# Tuning a minibinder against an amoebozoan FERM domain

The target is a FERM domain-containing protein from Amoebozoa, and the sequence used may cover just one domain. Its binding site combines exposed strand residues, neighbouring loops and a small part of a helix.

Target sequence: MAALVLRIKFPPTYPLIYKTLRIDANLTVHEAVLFIAETLNIPNDAGIGLYLPDEKRWLDDNSLLNTYESLQDVEHIEYKSRTGGGSAPSTRNTSDSSSCCIIL

The starting design is a helical minibinder of 82 residues: SPNLSEDERIDLRDAREDAYLNLEYYARHASSKAEYLRMAQTNKDFIVKNIPSHLRRFIVEEIIRRIFLLLGEFFLREMEQQ

This is the structural model for those sequences.
């Protein structure tokens, strides 16, 4: 299992919403972000990470993709900018801007 | 004509599924048929450039057919909203 097949969801401001890629499972999360950005020729500005929406958590940049068992079964992961870079996990997960910014 | 490997078949299937999901998103969220077509064309071009050139013709035709199928559905939704 050298590769994961991942559907990636991008923010609405990007030229696409979903893209499925085969990504080397032995990459770190940071290396996977770079691979996605290079492959699709899209921005990878500071703060871009990979987010698991079903588990409401960010993947750690320094962890290998293959350490996340759920990646084999998820419908998609999200490629987007982190908020509050490096801050503690927010206890406000249920209070994130869903009332104003999540409509679409 | 080129022989398709299993990886190429899987890549084409995944590209079709991505295109369908993206087109359905655009059909649901575009404010007009013209906006839908612009977003659909941009997405088609983006997906196609990420496919080996000898496979592009095949996937492009399927995506174009899907664009027009959903255009008909968008037209019906527009009539119901008006």
């Amino acid at each position: 299992m050298a590769a994961l097949v991942l559907r990636i969801k991008f923010p609405p401001t990007y030229p696409l919403i979903y893209k499925t890629l085969r990504i080397d499972a032995n990459l770190t999360v940071h290396e996977a972000v770079l691979f996605i950005a290079e492959t699709l020729n899209i921005p990878n500005d500071a703060g871009i990470g990979l987010y698991l929406p079903d588990e409401k958590r960010w993947l750690d940049d320094n962890s290998l993709l293959n350490t996340y068992e759920s990646l084999q079964d998820v419908e998609h992961i999200e490629y987007k900018s982190r908020t509050g870079g490096g801050s503690a996990p927010s206890t406000r997960n249920t209070s994130d801007s869903s009332s104003c910014c999540i409509i679409l | 004509s080129p022989n398709l490997s299993e990886d190429e078949r899987i890549d084409l299937r995944d590209a079709r599924e991505d295109a369908y999901l993206n087109l359905e998103y655009y059909a649901r969220h575009a404010s007009s048929k013209a906006e839908y077509l612009r977003m659909a064309q941009t997405n088609k071009d983006f997906i196609v450039k990420n496919i080996p050139s000898h496979l592009r013709r095949f996937i492009v035709e399927e995506i174009i057919r899907r664009i027009f199928l959903l255009l008909g559905e968008f037209f019906l939704r527009e009539m119901e909203q008006q």

The binder's first helix lies along target residues I17 to R22 and also reaches target R7. From its second helix, F46 rests against target P15, L16, L40 and I42.

All structures and binding changes here come from a computational model that judges predicted interfaces, and none is measured. Every replacement is made in the binder, and each mutant is compared with the current lead, initially the starting design.

## N22M

What happens when the first helix receives N22M? The mutant ranks far lower, and the model cannot place it reliably. Binder N22 packs against target I17 and Y18 and hydrogen-bonds to the Y18 backbone. Methionine has no amide to make that bond, which probably leaves the target backbone without a partner.

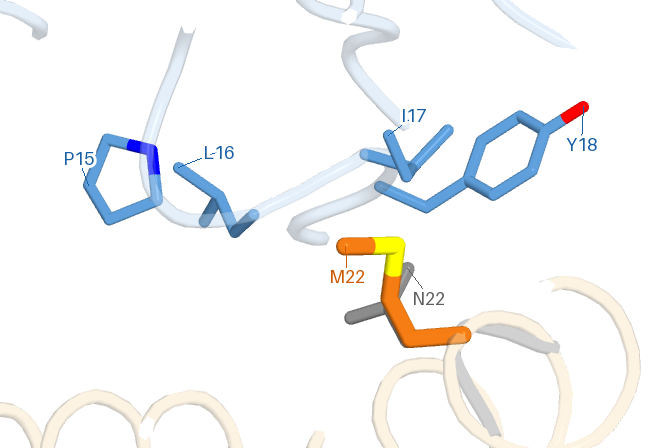
N22M is laid onto the earlier pose beside target P15, L16, I17 and Y18, with the old side chain gray, the new one orange and target residues blue. Only one of the repeated predictions is pictured each time, with dashes for its possible hydrogen bonds; a bond that most other predictions lack is treated as absent in the text.

## L21V

How does the neighbouring replacement L21V fare? It ranks far lower, with no dependable bound arrangement. Binder L21 lies against target R7 and Y18. Valine is shorter and branches next to the backbone, so it may both fall short of that surface and suit the helix less well.

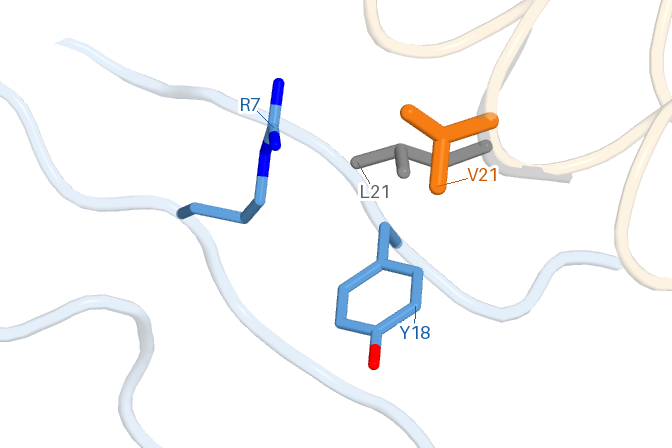
L21V is shown with target R7 and Y18.

## N22Y

What does an aromatic side chain do in N22Y? This mutant ranks far lower, and its placement is uncertain. Tyrosine can hydrogen-bond, but its hydroxyl sits beyond a bulky ring. It is probably too long to meet the target Y18 backbone as asparagine does.

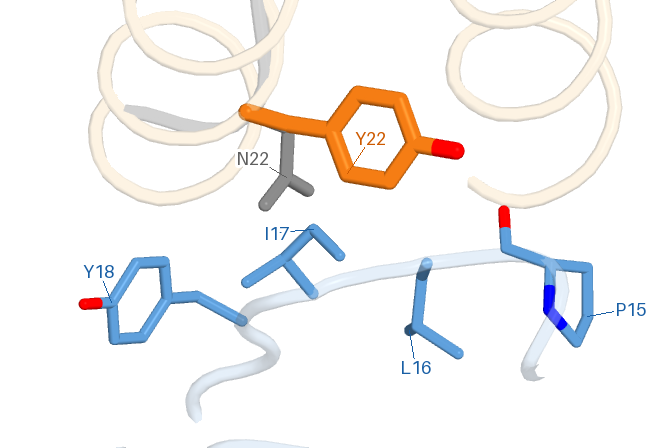
N22Y is laid onto the earlier pose near target I17 and Y18.

## D18E

What follows from D18E, which keeps the charge and adds a carbon? The design ranks far lower and has no trustworthy docking. Binder D18 forms a salt bridge with target R7, packs against target Y18, K19 and T20, and hydrogen-bonds to both the backbone and side chain of T20. The extra length likely puts the carboxylate out of register.

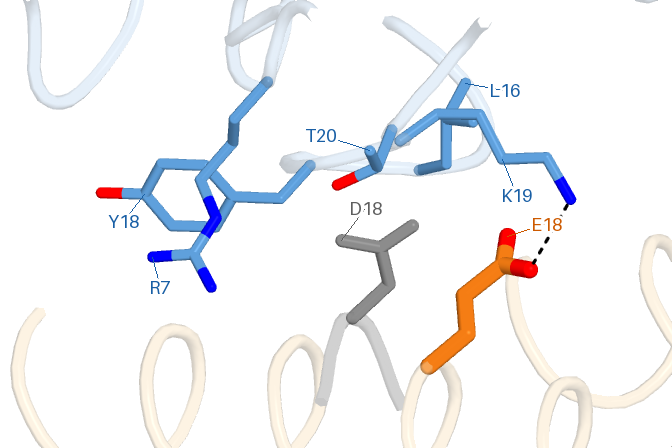
D18E appears with target R7, Y18, K19 and T20.

## L21F

Where does L21F stand? It ranks far lower, without a credible bound structure. Phenylalanine is hydrophobic like leucine, but its rigid ring may not fit against target R7 and Y18. Together with valine, this suggests that shape matters here.

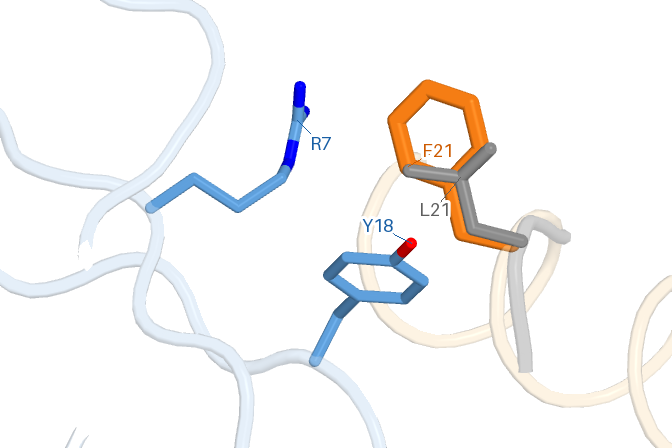
L21F is overlaid on the earlier pose beside target R7 and Y18.

## D18A/N22S

How do the smaller side chains of D18A/N22S perform? The pair ranks far lower, and no reliable complex emerges. Alanine cannot reproduce aspartate's bonds to target T20, and serine may be too short to reach the target Y18 backbone. Either loss could be responsible.

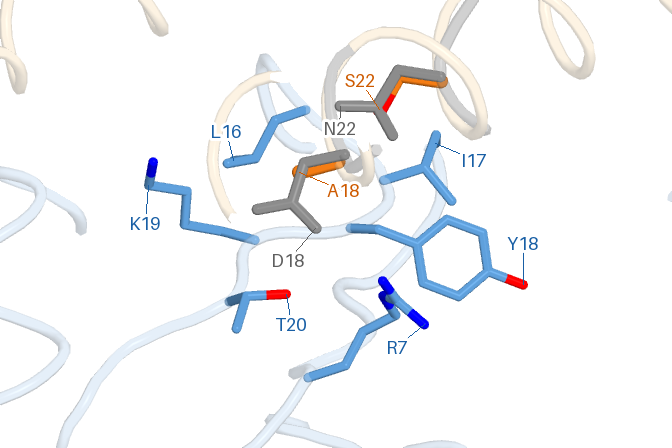
D18A/N22S is laid onto the earlier pose with target R7 and L16 through T20.

## D18S

What is the effect of D18S? The mutant ranks far lower, its position on the target unresolved. Serine offers a hydroxyl but lacks the charge and reach of aspartate, so polarity alone seems insufficient beside target T20.

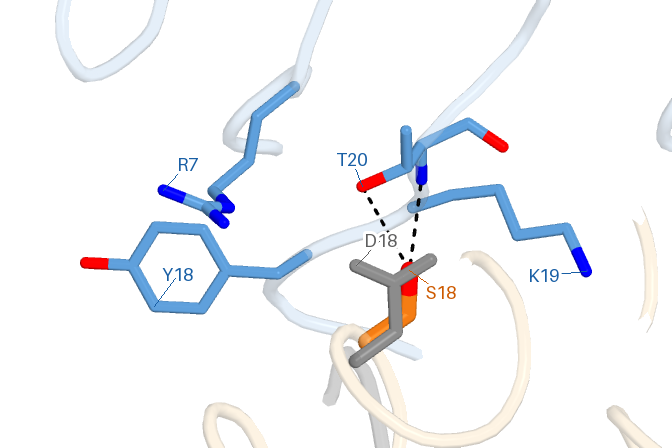
D18S is drawn with target R7, Y18, K19 and T20.

## D18V

What about the hydrophobic replacement D18V? It ranks far lower, and the model settles on no clear binding mode. Valine is near aspartate in size but cannot hydrogen-bond through its side chain. Taken together, the mutants at this position suggest a need for a carboxylate on a short stem.

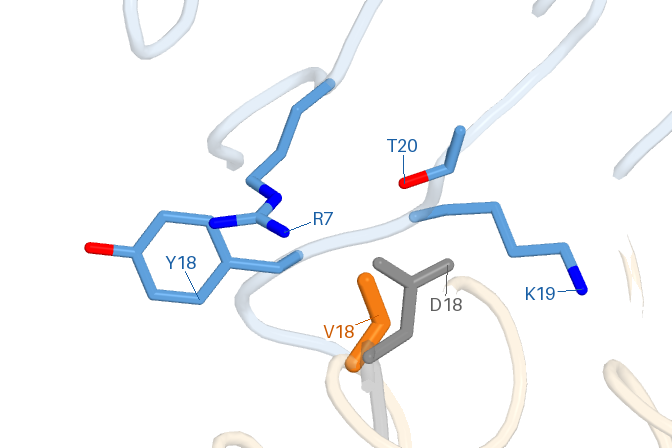
D18V is shown beside target R7, Y18, K19 and T20.

## M39R/I47M

What does M39R/I47M do in the second helix? It ranks far higher and becomes the current lead. Binder M39 has no lasting target contact, whereas R39 hydrogen-bonds to the backbone of target P12. M47, like the isoleucine before it, only grazes target K19.

Elsewhere, binder N43 gains a hydrogen bond to the target P15 backbone, and binder N50 packs against target L40. The second helix appears to sit more closely against the target, but neither replacement can be credited alone.

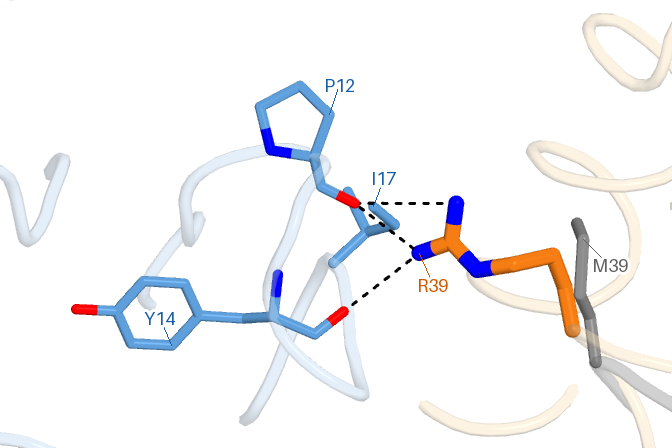
M39R is shown with target P12, Y14 and I17.

## R16I

How does R16I affect the first helix? The mutant ranks higher and takes over as the current lead. Neither side chain keeps in touch with the target, so the effect is presumably indirect.

Binder D14 gains a salt bridge with target R22, and M47 packs against target L16. Binder D18 switches its salt bridge from target R7 to K19 and stops packing on target Y18. Removing a positive charge might also suit this basic surface.

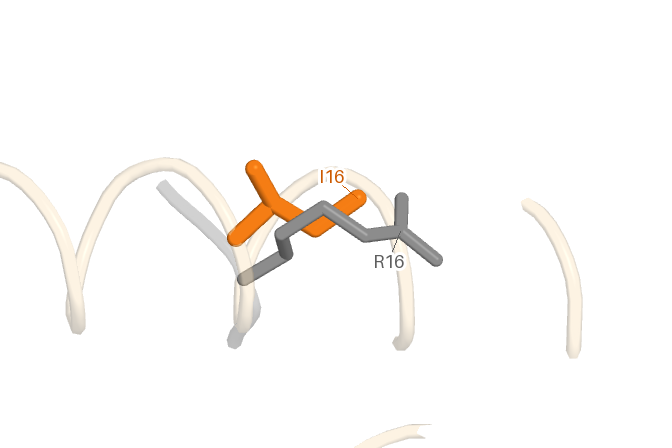
R16I is shown with no target residue close enough to draw.

## D14E/L21V

What comes of combining D14E/L21V in the first helix? The design ranks far lower. Binder E14 keeps the salt bridge with target R22 but loses aspartate's packing on target T20. V21 still touches target Y18 but no longer R7, and binder M47 leaves target L16. L21V alone ranks far lower in the starting design, making it a likely contributor, while the share of D14E is unknown.

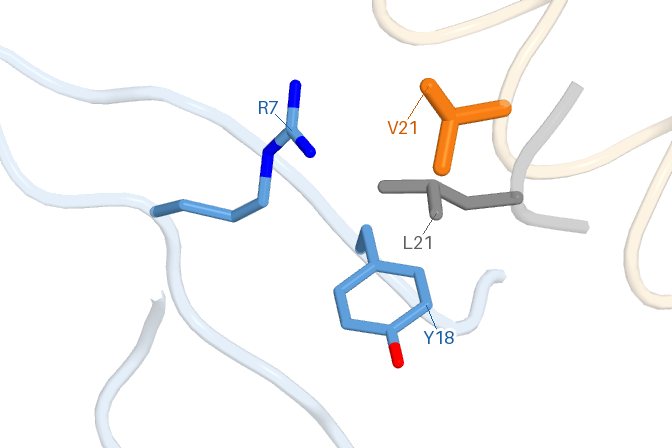
L21V is drawn with target R7 and Y18, the old binder laid onto the new pose.

## R66K

What does R66K, a swap between positive residues in the third helix, bring? It ranks lower. Neither residue engages the target, yet the interface shifts. Binder D7 gains packing, a salt bridge and a backbone hydrogen bond with target R22. Meanwhile, binder D14 and D18 lose their salt bridges to target R22 and K19, and N22 loses a hydrogen bond to the target I17 backbone. The central contacts may be worth more than those gained near the helix's start.

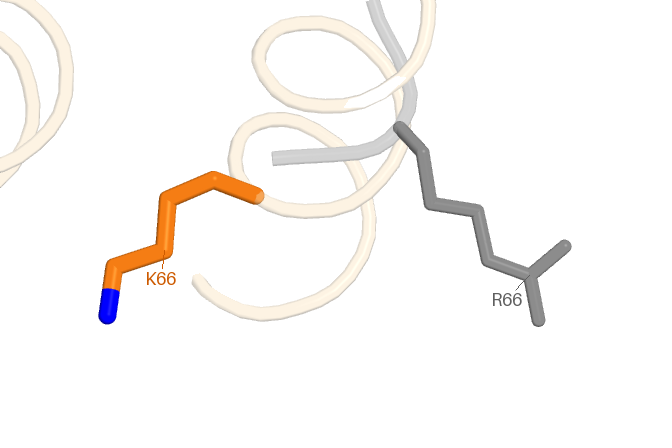
R66K is shown with the old binder laid onto the new pose and no target residue in range.

## L70F

How does L70F, also in the third helix, compare? It ranks higher and is carried forward as the current lead. Neither side chain holds a target contact. Binder D11 loses its salt bridge with target R22, and M47 its packing on target L16, so the contacts do not explain the gain. Better packing within the binder is one possibility.

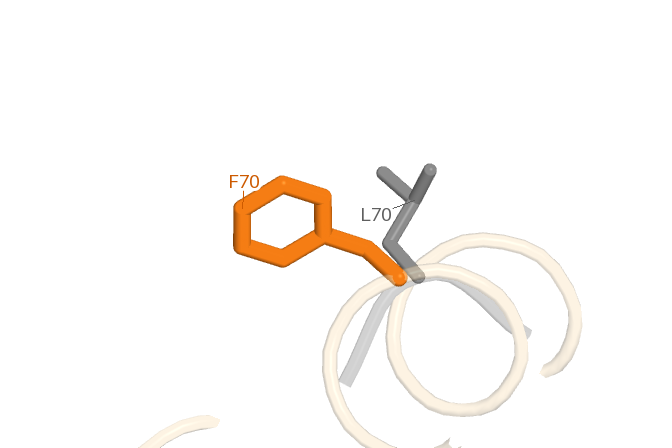
L70F appears with no target residue near enough to draw.

## E17D/R39M

What happens with E17D/R39M, which changes the first and second helices together? The mutant ranks about level, and the current lead stays. The shorter D17 loses glutamate's salt bridge with target R7. M39 gives up arginine's hydrogen bonds to the backbones of target P12 and Y14. Both interactions seem dispensable, although opposing effects could cancel.

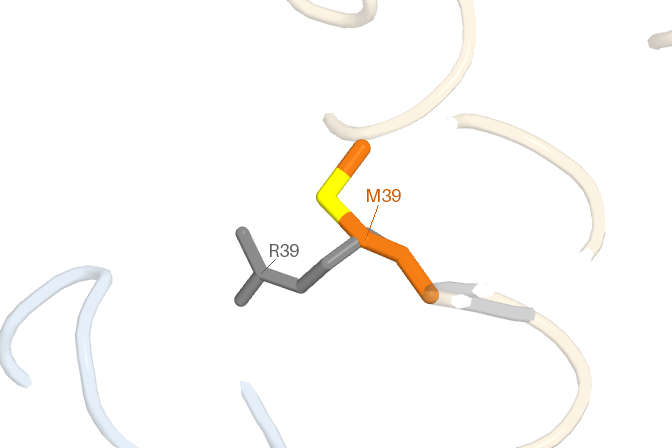
R39M is shown with the old binder laid onto the new pose and no target residue close enough to draw.

## L21I

Where does the isomeric replacement L21I land? It ranks lower. Isoleucine touches target R7 and Y18 just as leucine does, so the partners alone give no explanation. Like valine, it branches next to the backbone, which may impair the fit or the helix.

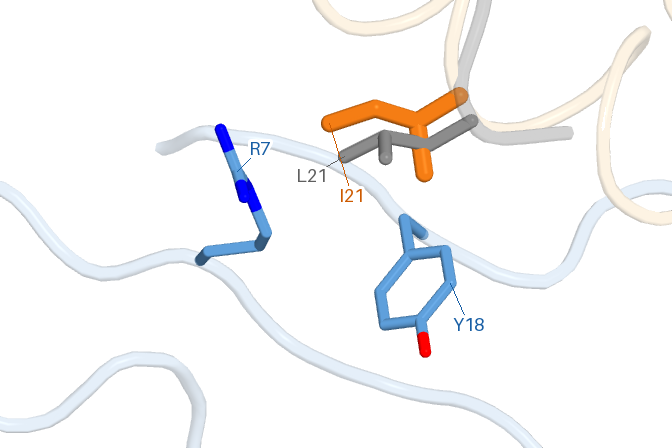
L21I is drawn beside target R7 and Y18.

## L55I

What does the same swap do in a binder loop, as L55I? This mutant ranks far lower. Neither residue has a persistent target contact, leaving the drop unexplained by the interface. The altered branching might disturb how the loop holds the helices together.

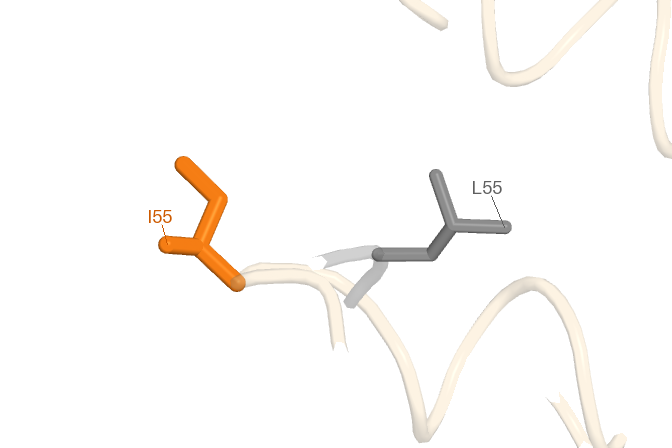
L55I is shown with the old binder laid onto the new pose and no target residue in range.

## R39K

How does R39K, which keeps the positive charge, fare? It ranks lower. Lysine loses arginine's hydrogen bonds to target P12 and Y14 and finds no other partner. The methionine-containing mutant loses them too without dropping, so that loss is an incomplete explanation.

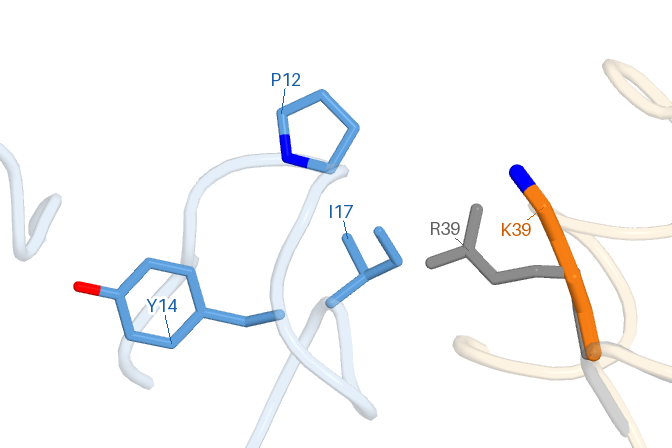
R39K appears with target P12, Y14 and I17.

## R39A

What results from trimming the side chain with R39A? The ranking is essentially unchanged, and the current lead is kept. Alanine makes no lasting target contact, which suggests that arginine's bonds to target P12 and Y14 add little. Lysine may instead pay for carrying an unpaired charge. This also points toward I47M as a source of the earlier gain, though it is never tested alone.

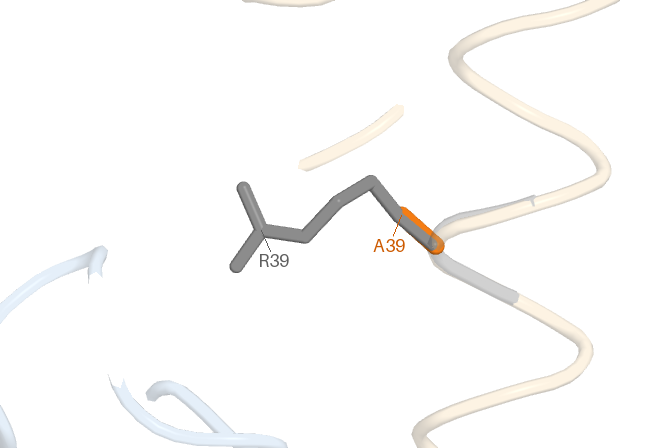
R39A is shown with the old binder laid onto the new pose and no target residue near enough to draw.

## The final design

The best design carries R16I/M39R/I47M/L70F. It ranks far higher than the start, and the model is confident of its predicted interface.

Final sequence: SPNLSEDERIDLRDAIEDAYLNLEYYARHASSKAEYLRRAQTNKDFMVKNIPSHLRRFIVEEIIRRIFLFLGEFFLREMEQQ

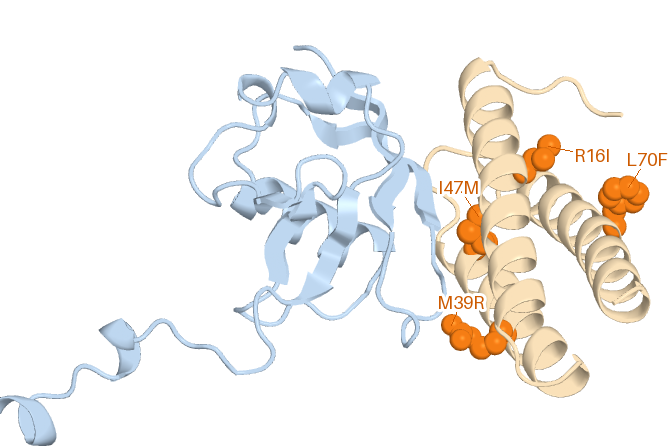
The final complex shows the target in pale blue, the binder in pale orange and the side chains that differ from the start as orange spheres.

## What this target wants from a binder

The predictions favor a first helix with closely fitted side chains along the target strand. Binder position 18 needs aspartate, which bonds to target T20 and pairs with a nearby positive residue. Position 22 favors asparagine, whose compact amide meets the backbone of target I17 and Y18. Position 21 favors leucine against target R7 and Y18. Even close chemical relatives rank lower at 18 and 21, and bulkier residues do so at 22.

Around this core, binder D14 and E17 pair with target R22 and R7, though the E17 bridge looks optional. Binder Y25 and Y26 cover target I17, and F46 fills the hydrophobic patch of target P15, L16, L40 and I42. These aromatics are never varied, so their importance is inferred from contacts alone. The same holds for binder T42 and N43 at target P15, and N50 at target L40.

The predictions also favor keeping M47, which packs on target K19. Binder position 39 accepts arginine, alanine or, alongside E17D, methionine, but lysine is best avoided. Away from the interface, they favor I16, L55, R66 and F70, so a residue that makes no steady contact with the target should not be assumed free to change.